# Editing a nanobody against Peptidase M15

A bulky tryptophan, next to a leucine in a helix, marks this site on Peptidase M15 from Vibrionaceae. The binder was a nanobody, edited by a script that always started from the best design so far, the current lead. All structures and effects on binding here were computed, and none was measured in a laboratory.

Target sequence: MPIEGKYFKAHELACKCCGKHGVTQDLVNRLDLLRELWGKPIVLSSAYRCRNHPEERHKDTVGRHVQGIAVDIKYTGGELIELIALAKSLGFKGFGIAKTFLHIDLRKQDRYSVWFYN

Starting nanobody: QVQLQESGGGLVQAGGSLRLSCVASGRISGFDVQVWFRQAPGKERKFVAAILDERTYYAESVKGRFTISRDNAKNTVHLQMNSLKPEDTAVYYCHSVDPNSTSTYWGKGTQVTVSS

A model of the two together, with the target as the first chain:
């Protein structure tokens, strides 16, 4: 049975290229709490990605979406700061900022990683 | 290791007040998320209130009636519940998230019963 949460159903968490499932239970548990604290809908543009996903198949290393510990969240305007603050408090350590989405992941490290997509 | 213990539950008449406490044993980071959930019989566990550092969050059903607060010196989180209604009847659970751990922690719960 595929992993899903109270607010994030299996089809929302599956690889968009193939429909395979691969998110961790720890990720889904923290996403549900993020949604509770956020208090309004959270829309994912990406979650699990299989190794054949167009954004992953060229990589020499296993990305955080392939590991099942990352999501991309759609956001607008000033939502970004509050989403980062909540995600940080919930243990997310990787933060990739794009114009229309925020990547967060549960990479294991003491420091925070922040980067920008062009 | 963090252990959570709730207290302050009991039986109260509608319109009354109760103050729940959650005491943590073990180390809690300065960015801990402390959350209250409740679960009525046969229902799923529902969010009630949360506190992280300087910010508080409330479920719509309890806004204006419940107040969450934290005493860092005593590793204690409180939930002041005013204007209680029979619909507030549930087991109340304390929940803690440590951002530097892969584990989260739940208390054993305290029963709140609101009679009409």
């Amino acid at each position: 049975m595929p992993i899903e949460g109270k607010y994030f159903k299996a089809h929302e968490l599956a690889c968009k290229c193939c429909g395979k499932h691969g998110v961790t239970q720890d990720l889904v548990n923290r996403l549900d709490l993020l949604r509770e604290l956020w208090g309004k809908p959270i829309v994912l543009s990406s979650a699990y990605r299989c190794r054949n996903h167009p954004e992953e198949r060229h990589k020499d290393t296993v990305g955080r979406h392939v590991q099942g510990i990352a999501v991309d969240i759609k956001y607008t305007g000033g939502e970004l700061i509050e989403l980062i603050a909540l995600a940080k408090s919930l243990g997310f350590k990787g933060f990739g900022i794009a114009k229309t989405f925020l990547h967060i992941d549960l990479r294991k490290q003491d420091r925070y990683s922040v980067w920008f997509y062009n | 290791q963090v252990q959570l213990q709730e207290s302050g539950g009991g039986l109260v008449q509608a319109g009354g007040s109760l103050r729940l406490s959650c005491v943590a044993s073990g180390r809690i980071s300065g960015f801990d998320v402390q959350v209250w959930f409740r679960q009525a019989p046969g229902k799923e566990r529902k969010f009630v209130a949360a506190i992280l550092d300087e910010r508080t969050y409330y479920a719509e059903s309890v806004k204006g009636r419940f107040t969450i607060s934290r005493d860092n010196a005593k590793n204690t989180v409180h939930l002041q519940m005013n204007s209680l209604k029979p619909e507030d009847t549930a087991v109340y659970y304390c929940h803690s998230v440590d951002p530097n751990s892969t584990s989260t922690y739940w208390g054993k719960g305290t029963q709140v019963t609101v009679s009409s």

Residues are numbered sequentially along each chain, not by an antibody scheme. Initially, the binder's V33, V35, F47, Y57 and V97 covered a hydrophobic patch formed by target L33, L37, L86 and L90. Binder R55 made a salt bridge with target E82, while CDR3 hydrogen-bonded to target R30 and K93.

## Design 1: L52→M

Carrying L52→M, the binder was predicted to bind far more weakly than the starting design. This CDR2 leucine had only grazed target L37, L86 and S89, yet methionine left no reliable pose. Such light contacts do not explain the loss, though leucine's branched shape may have supported the loop.

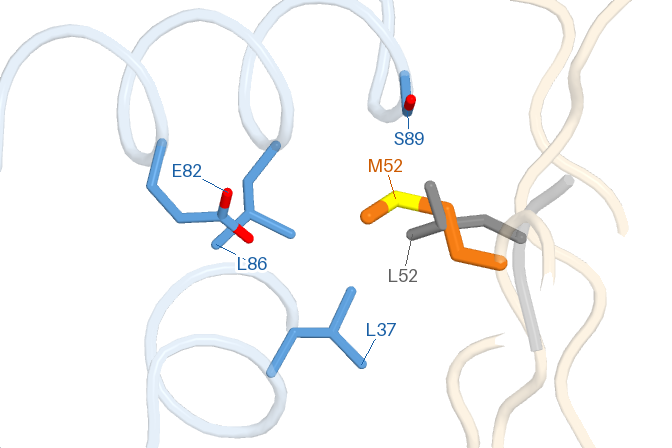
L52→M near target L37, E82, L86 and S89, with the old side chain gray, the new one orange and target residues blue. These views use one predicted model apiece and draw its polar contacts as dashes; the text goes by what most predictions agree on, which may be fewer bonds.

## Design 2: T102→A

The predicted outcome of T102→A was a large gain in binding. In CDR3, threonine had brushed target D26, R30 and K108. Alanine took over from binder S101 in making a backbone hydrogen bond to R30, and framework F47 gained packing against target L33. The smaller side chain probably let the loop settle closer. This design became the current lead.

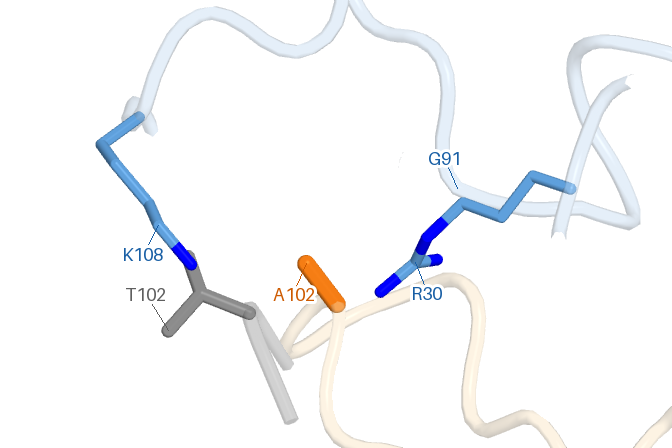
T102→A near target R30, G91 and K108, with the old binder laid onto the new pose.

## Design 3: L52→I/P99→L/A102→V

With L52→I/P99→L/A102→V, predicted affinity fell sharply. Binder L52 and P99 had rested against target S89, and A102 had bonded to R30, but now no dependable pose emerged. Valine restored threonine-like branching at 102, which may have crowded the loop, although no single edit could be blamed.

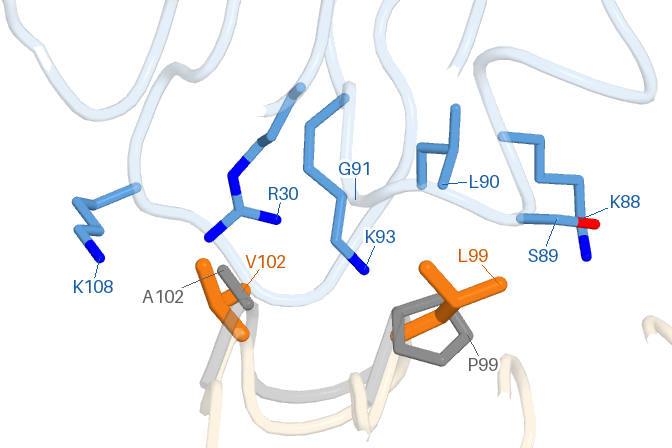
P99→L/A102→V near target R30, S89 and L90, with the variant laid onto the earlier pose.

## Design 4: V35→I/Y57→L/N100→Q

Under V35→I/Y57→L/N100→Q, modelled target engagement was greatly reduced relative to the current lead. The pose shifted: binder L57 spread across target L33, E36 and L37, I35 scarcely reached L33, and Q100 only skimmed Y112. Binder R55 lost its salt bridge to E82, and new framework contacts with target Q25 and N29 apparently did not compensate.

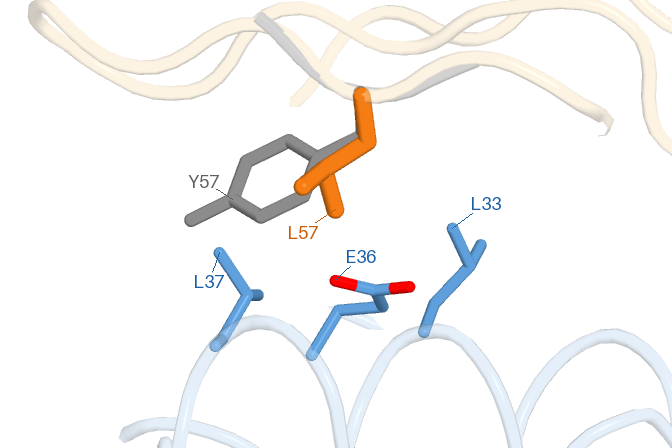
Y57→L near target L33, E36 and L37, with the old binder laid onto the new pose.

## Design 5: V33→I/A50→P/Y57→T

Carrying V33→I/A50→P/Y57→T, the binder formed a much weaker predicted interaction than the current lead. Its I33 kept target L90 but lost S89. In CDR2, P50 pressed against target L37, while T57 left that leucine for E36. CDR3 gained contacts with target Y112 and K93, but these seemingly could not offset the disturbed packing.

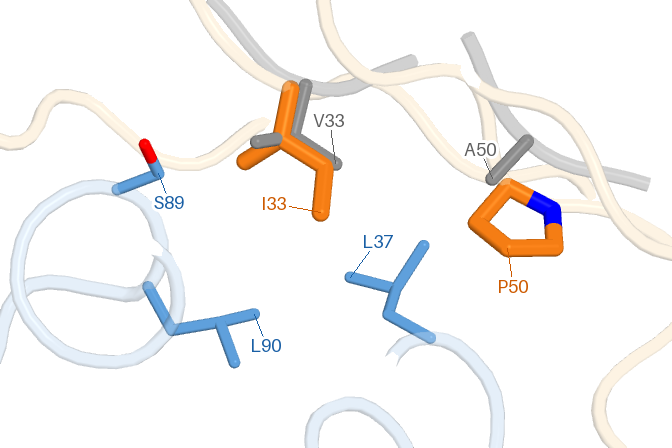
V33→I/A50→P near target L37, S89 and L90.

## Design 6: V33→P

The computed outcome of V33→P was a large loss of binding. This CDR1 valine had packed against target S89 and L90, whereas proline met N29 in a different pose. Proline restricts the backbone and lacks an amide hydrogen, so it may have distorted the loop.

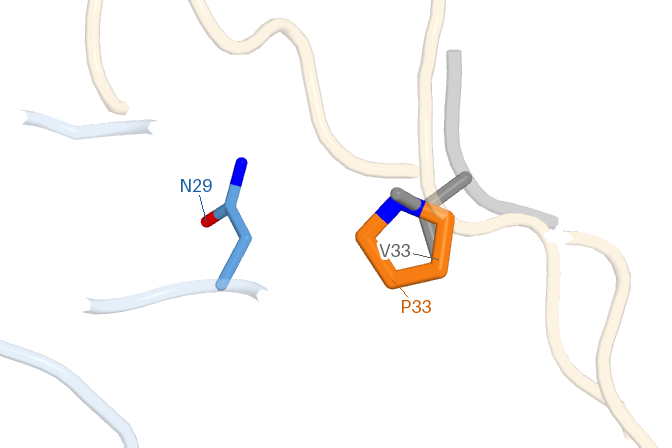
V33→P near target N29, with the old binder laid onto the new pose.

## Design 7: Y57→H

With Y57→H, affinity was expected to fall. Histidine preserved tyrosine's packing on target L37 and added a hydrogen bond to that residue's backbone. The extra bond was not enough, perhaps because the smaller ring covered the leucine less well.

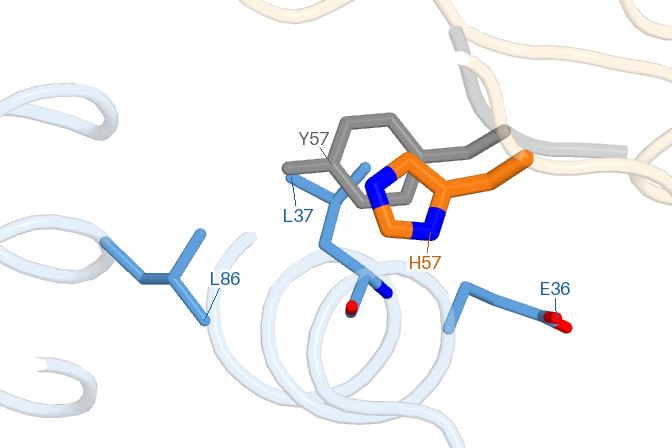
Y57→H near target E36, L37 and L86.

## Design 8: R55→E/A102→E

The effect of R55→E/A102→E on predicted engagement was a steep reduction. Binder E102 kept the backbone bond to target R30 and reached K108, but E55 held no steady contact. Replacing the partner of target E82 with a like charge was the probable cause, though that edit was not tried alone.

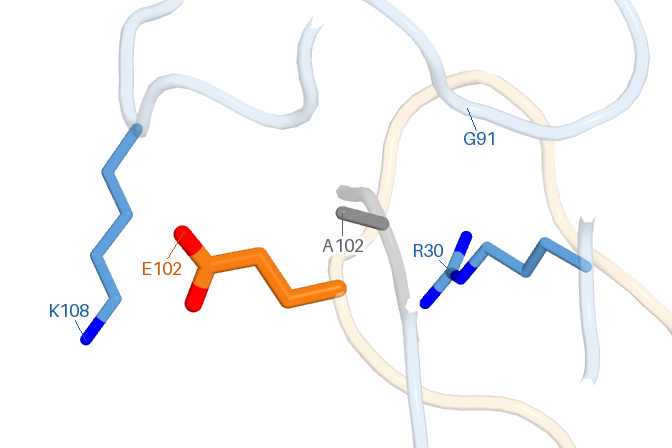
A102→E near target R30, G91 and K108.

## Design 9: V97→I/P99→A/N100→D

Carrying V97→I/P99→A/N100→D in CDR3, the binder was predicted to bind more strongly than the current lead. I97 and A99 maintained packing on target L90 and S89, respectively. D100 made a backbone hydrogen bond to target K93, which asparagine had only brushed, and its negative charge plausibly suited the lysine. Binder F37 also gained target L33, and binder A102 gained G91. Credit could not be divided, and all three edits entered the current lead.

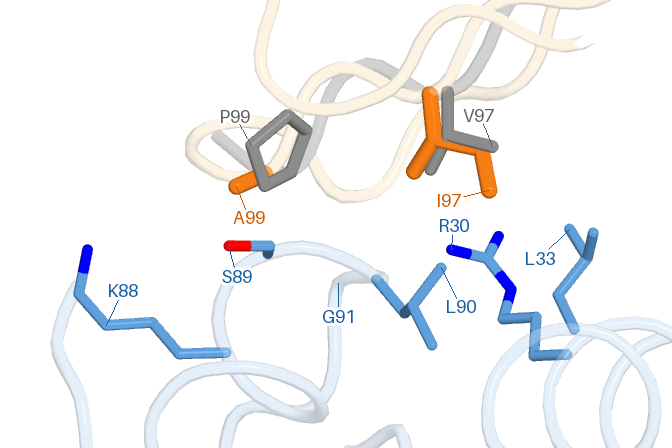
P99→A/V97→I near target R30, S89, L90 and G91.

## Design 10: A99→L

The predicted outcome of A99→L was a heavy loss of binding. Alanine had sat against target S89; leucine instead packed on R30 and L90, with a backbone bond to R30. The pose shifted, pulling binder F37 and F47 off target L33 and binder V33 off S89. The larger side chain apparently fitted only by displacing the binder.

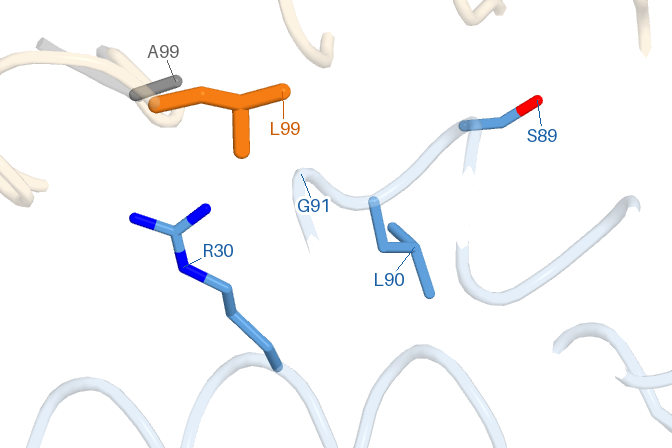
A99→L near target R30, S89, L90 and G91, with the old binder laid onto the new pose.

## Design 11: Y57→M

With Y57→M, computed affinity dropped steeply. Methionine packed on target L37 as tyrosine had, and binder R55 even gained a hydrogen bond to that leucine's backbone. The contacts did not account for the decline.

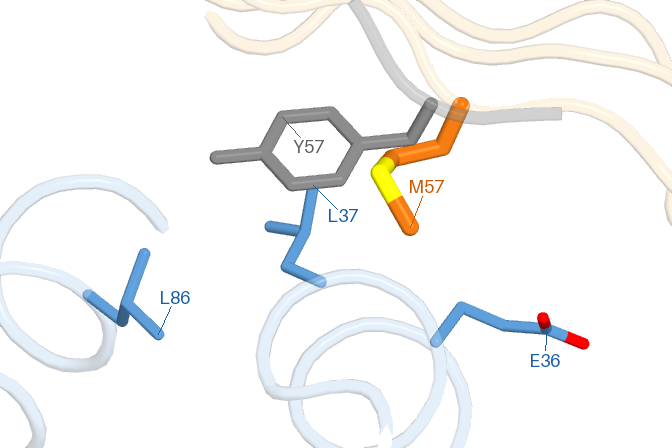
Y57→M near target E36, L37 and L86.

## Design 12: A50→V

Under A50→V, modelled engagement was far below that of the current lead. Valine packed against target L37, which alanine had barely reached. However, binder Y57 moved from L37 to E36, and binder F37 and F47 lost target L33. The added bulk seemed to wedge its neighbours away from the patch.

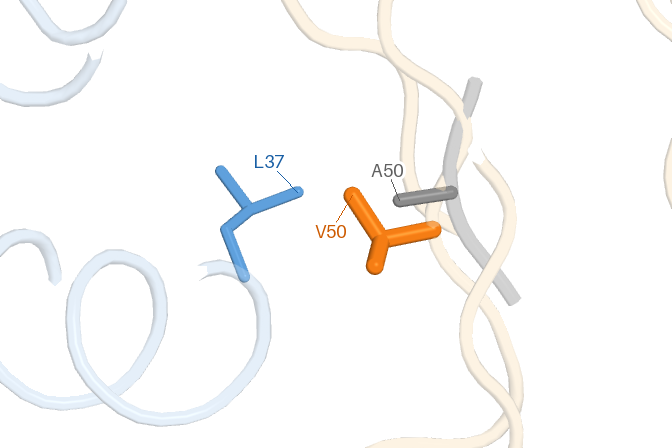
A50→V near target L37.

## Design 13: V33→I/A99→P/D100→G

Carrying V33→I/A99→P/D100→G, the binder was expected to bind far more weakly. The original residues had contacted target S89, L90 and K93, but no credible pose remained. Glycine may have loosened CDR3, or isoleucine crowded CDR1; their effects were not separable.

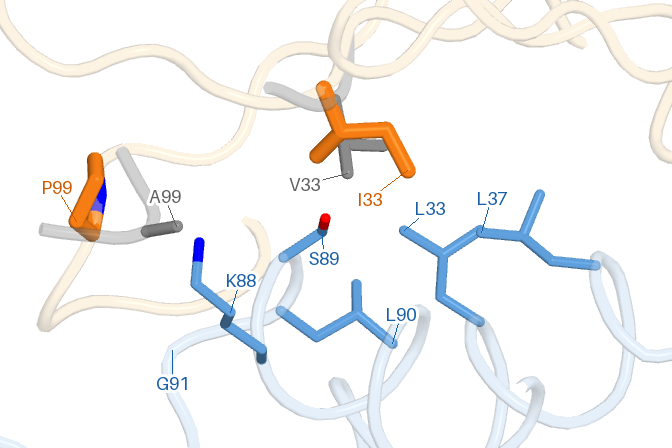
A99→P/V33→I near target L37, S89 and L90.

## Design 14: A50→L/A99→R

The outcome of A50→L/A99→R was a large predicted loss of binding. The alanines had lain beside target L37 and S89, and their replacements left the binder without a trustworthy pose. Crowding was a likely reason, consistent with the single enlargements in designs 10 and 12.

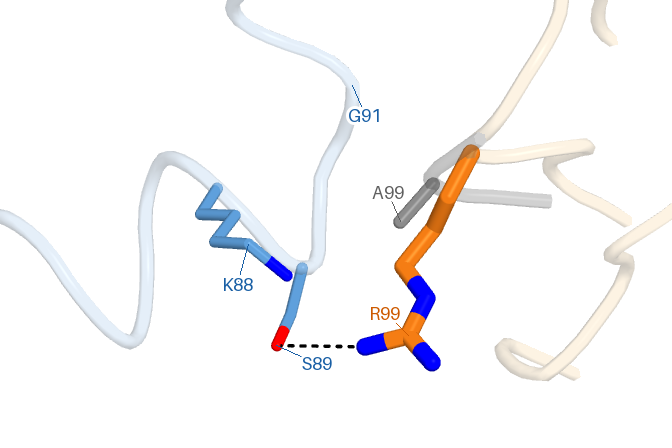
A99→R near target K88, S89 and G91.

## Design 15: V35→I

With V35→I, predicted affinity fell markedly. This CDR1 residue still packed on target L33, but binder F47 traded L33 for L37, and binder V33 lost target L90. One additional carbon was apparently enough to unsettle a close fit.

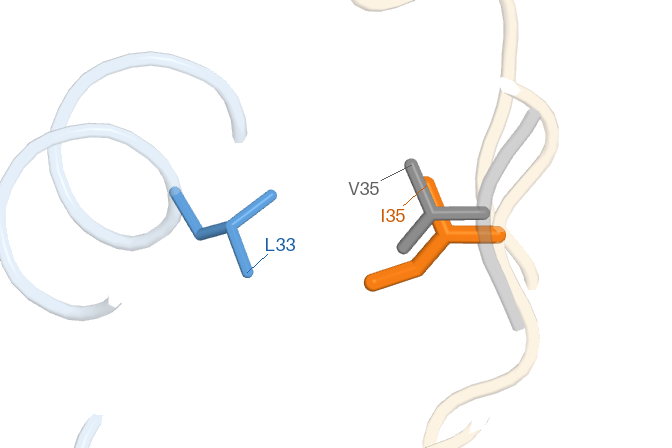
V35→I near target L33.

## Design 16: Y57→R/T104→N

Under Y57→R/T104→N, modelled engagement improved relative to the current lead. Where tyrosine had simply packed on target L37, arginine packed on E36 and L37 and hydrogen-bonded to their backbones. Its long chain and positive tip plausibly suited the carbonyls at this helix end. In CDR3, T104 had grazed target R30, whereas N104 hydrogen-bonded to D26. Binder L52 and R55 also closed on L37, although binder F37 lost target L33. Neither edit was isolated, and both were kept.

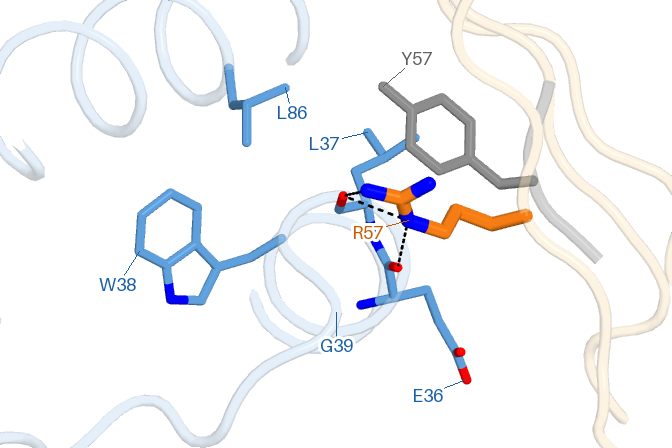
Y57→R near target E36, L37, W38, G39 and L86.

## What this target wants from a binder

Design 16 was the best overall, carrying Y57→R/V97→I/P99→A/N100→D/T102→A/T104→N. Its interface was confidently modelled, and its predicted binding far exceeded that of the start.

Final nanobody: QVQLQESGGGLVQAGGSLRLSCVASGRISGFDVQVWFRQAPGKERKFVAAILDERTRYAESVKGRFTISRDNAKNTVHLQMNSLKPEDTAVYYCHSIDADSASNYWGKGTQVTVSS

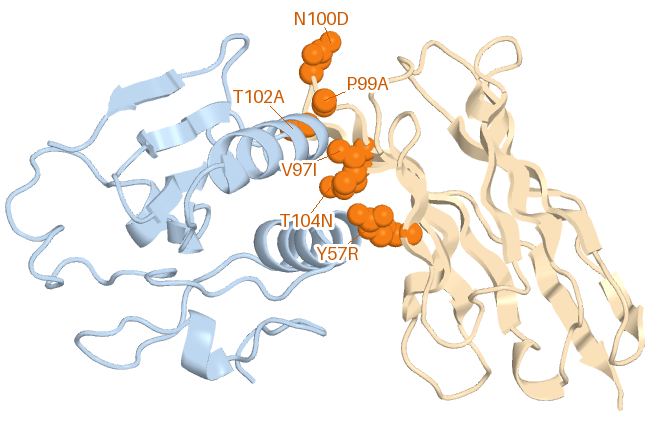
The final complex, with the target pale blue, the binder pale orange and side chains that differ from the start as orange spheres.

The predictions favored closely fitted hydrophobic side chains over target L33, L37 and L90: valines at binder 33 and 35, phenylalanine at 47, leucine at 52 and isoleucine at 97. Alanine was preferred at binder 50, 99 and 102, the last bonding through its backbone to target R30.

Around that core, they favored binder R55 paired with target E82, R57 against the backbone of E36 and L37, D100 at K93 and N104 at D26, although these were only assessed alongside other edits.

They disfavored extra bulk at binder 35, 50 and 99, proline at 33, methionine at 52 or 57, histidine at 57 and probably a negative charge at 55. A new contact did not ensure better predicted binding, especially when it displaced the packing around it.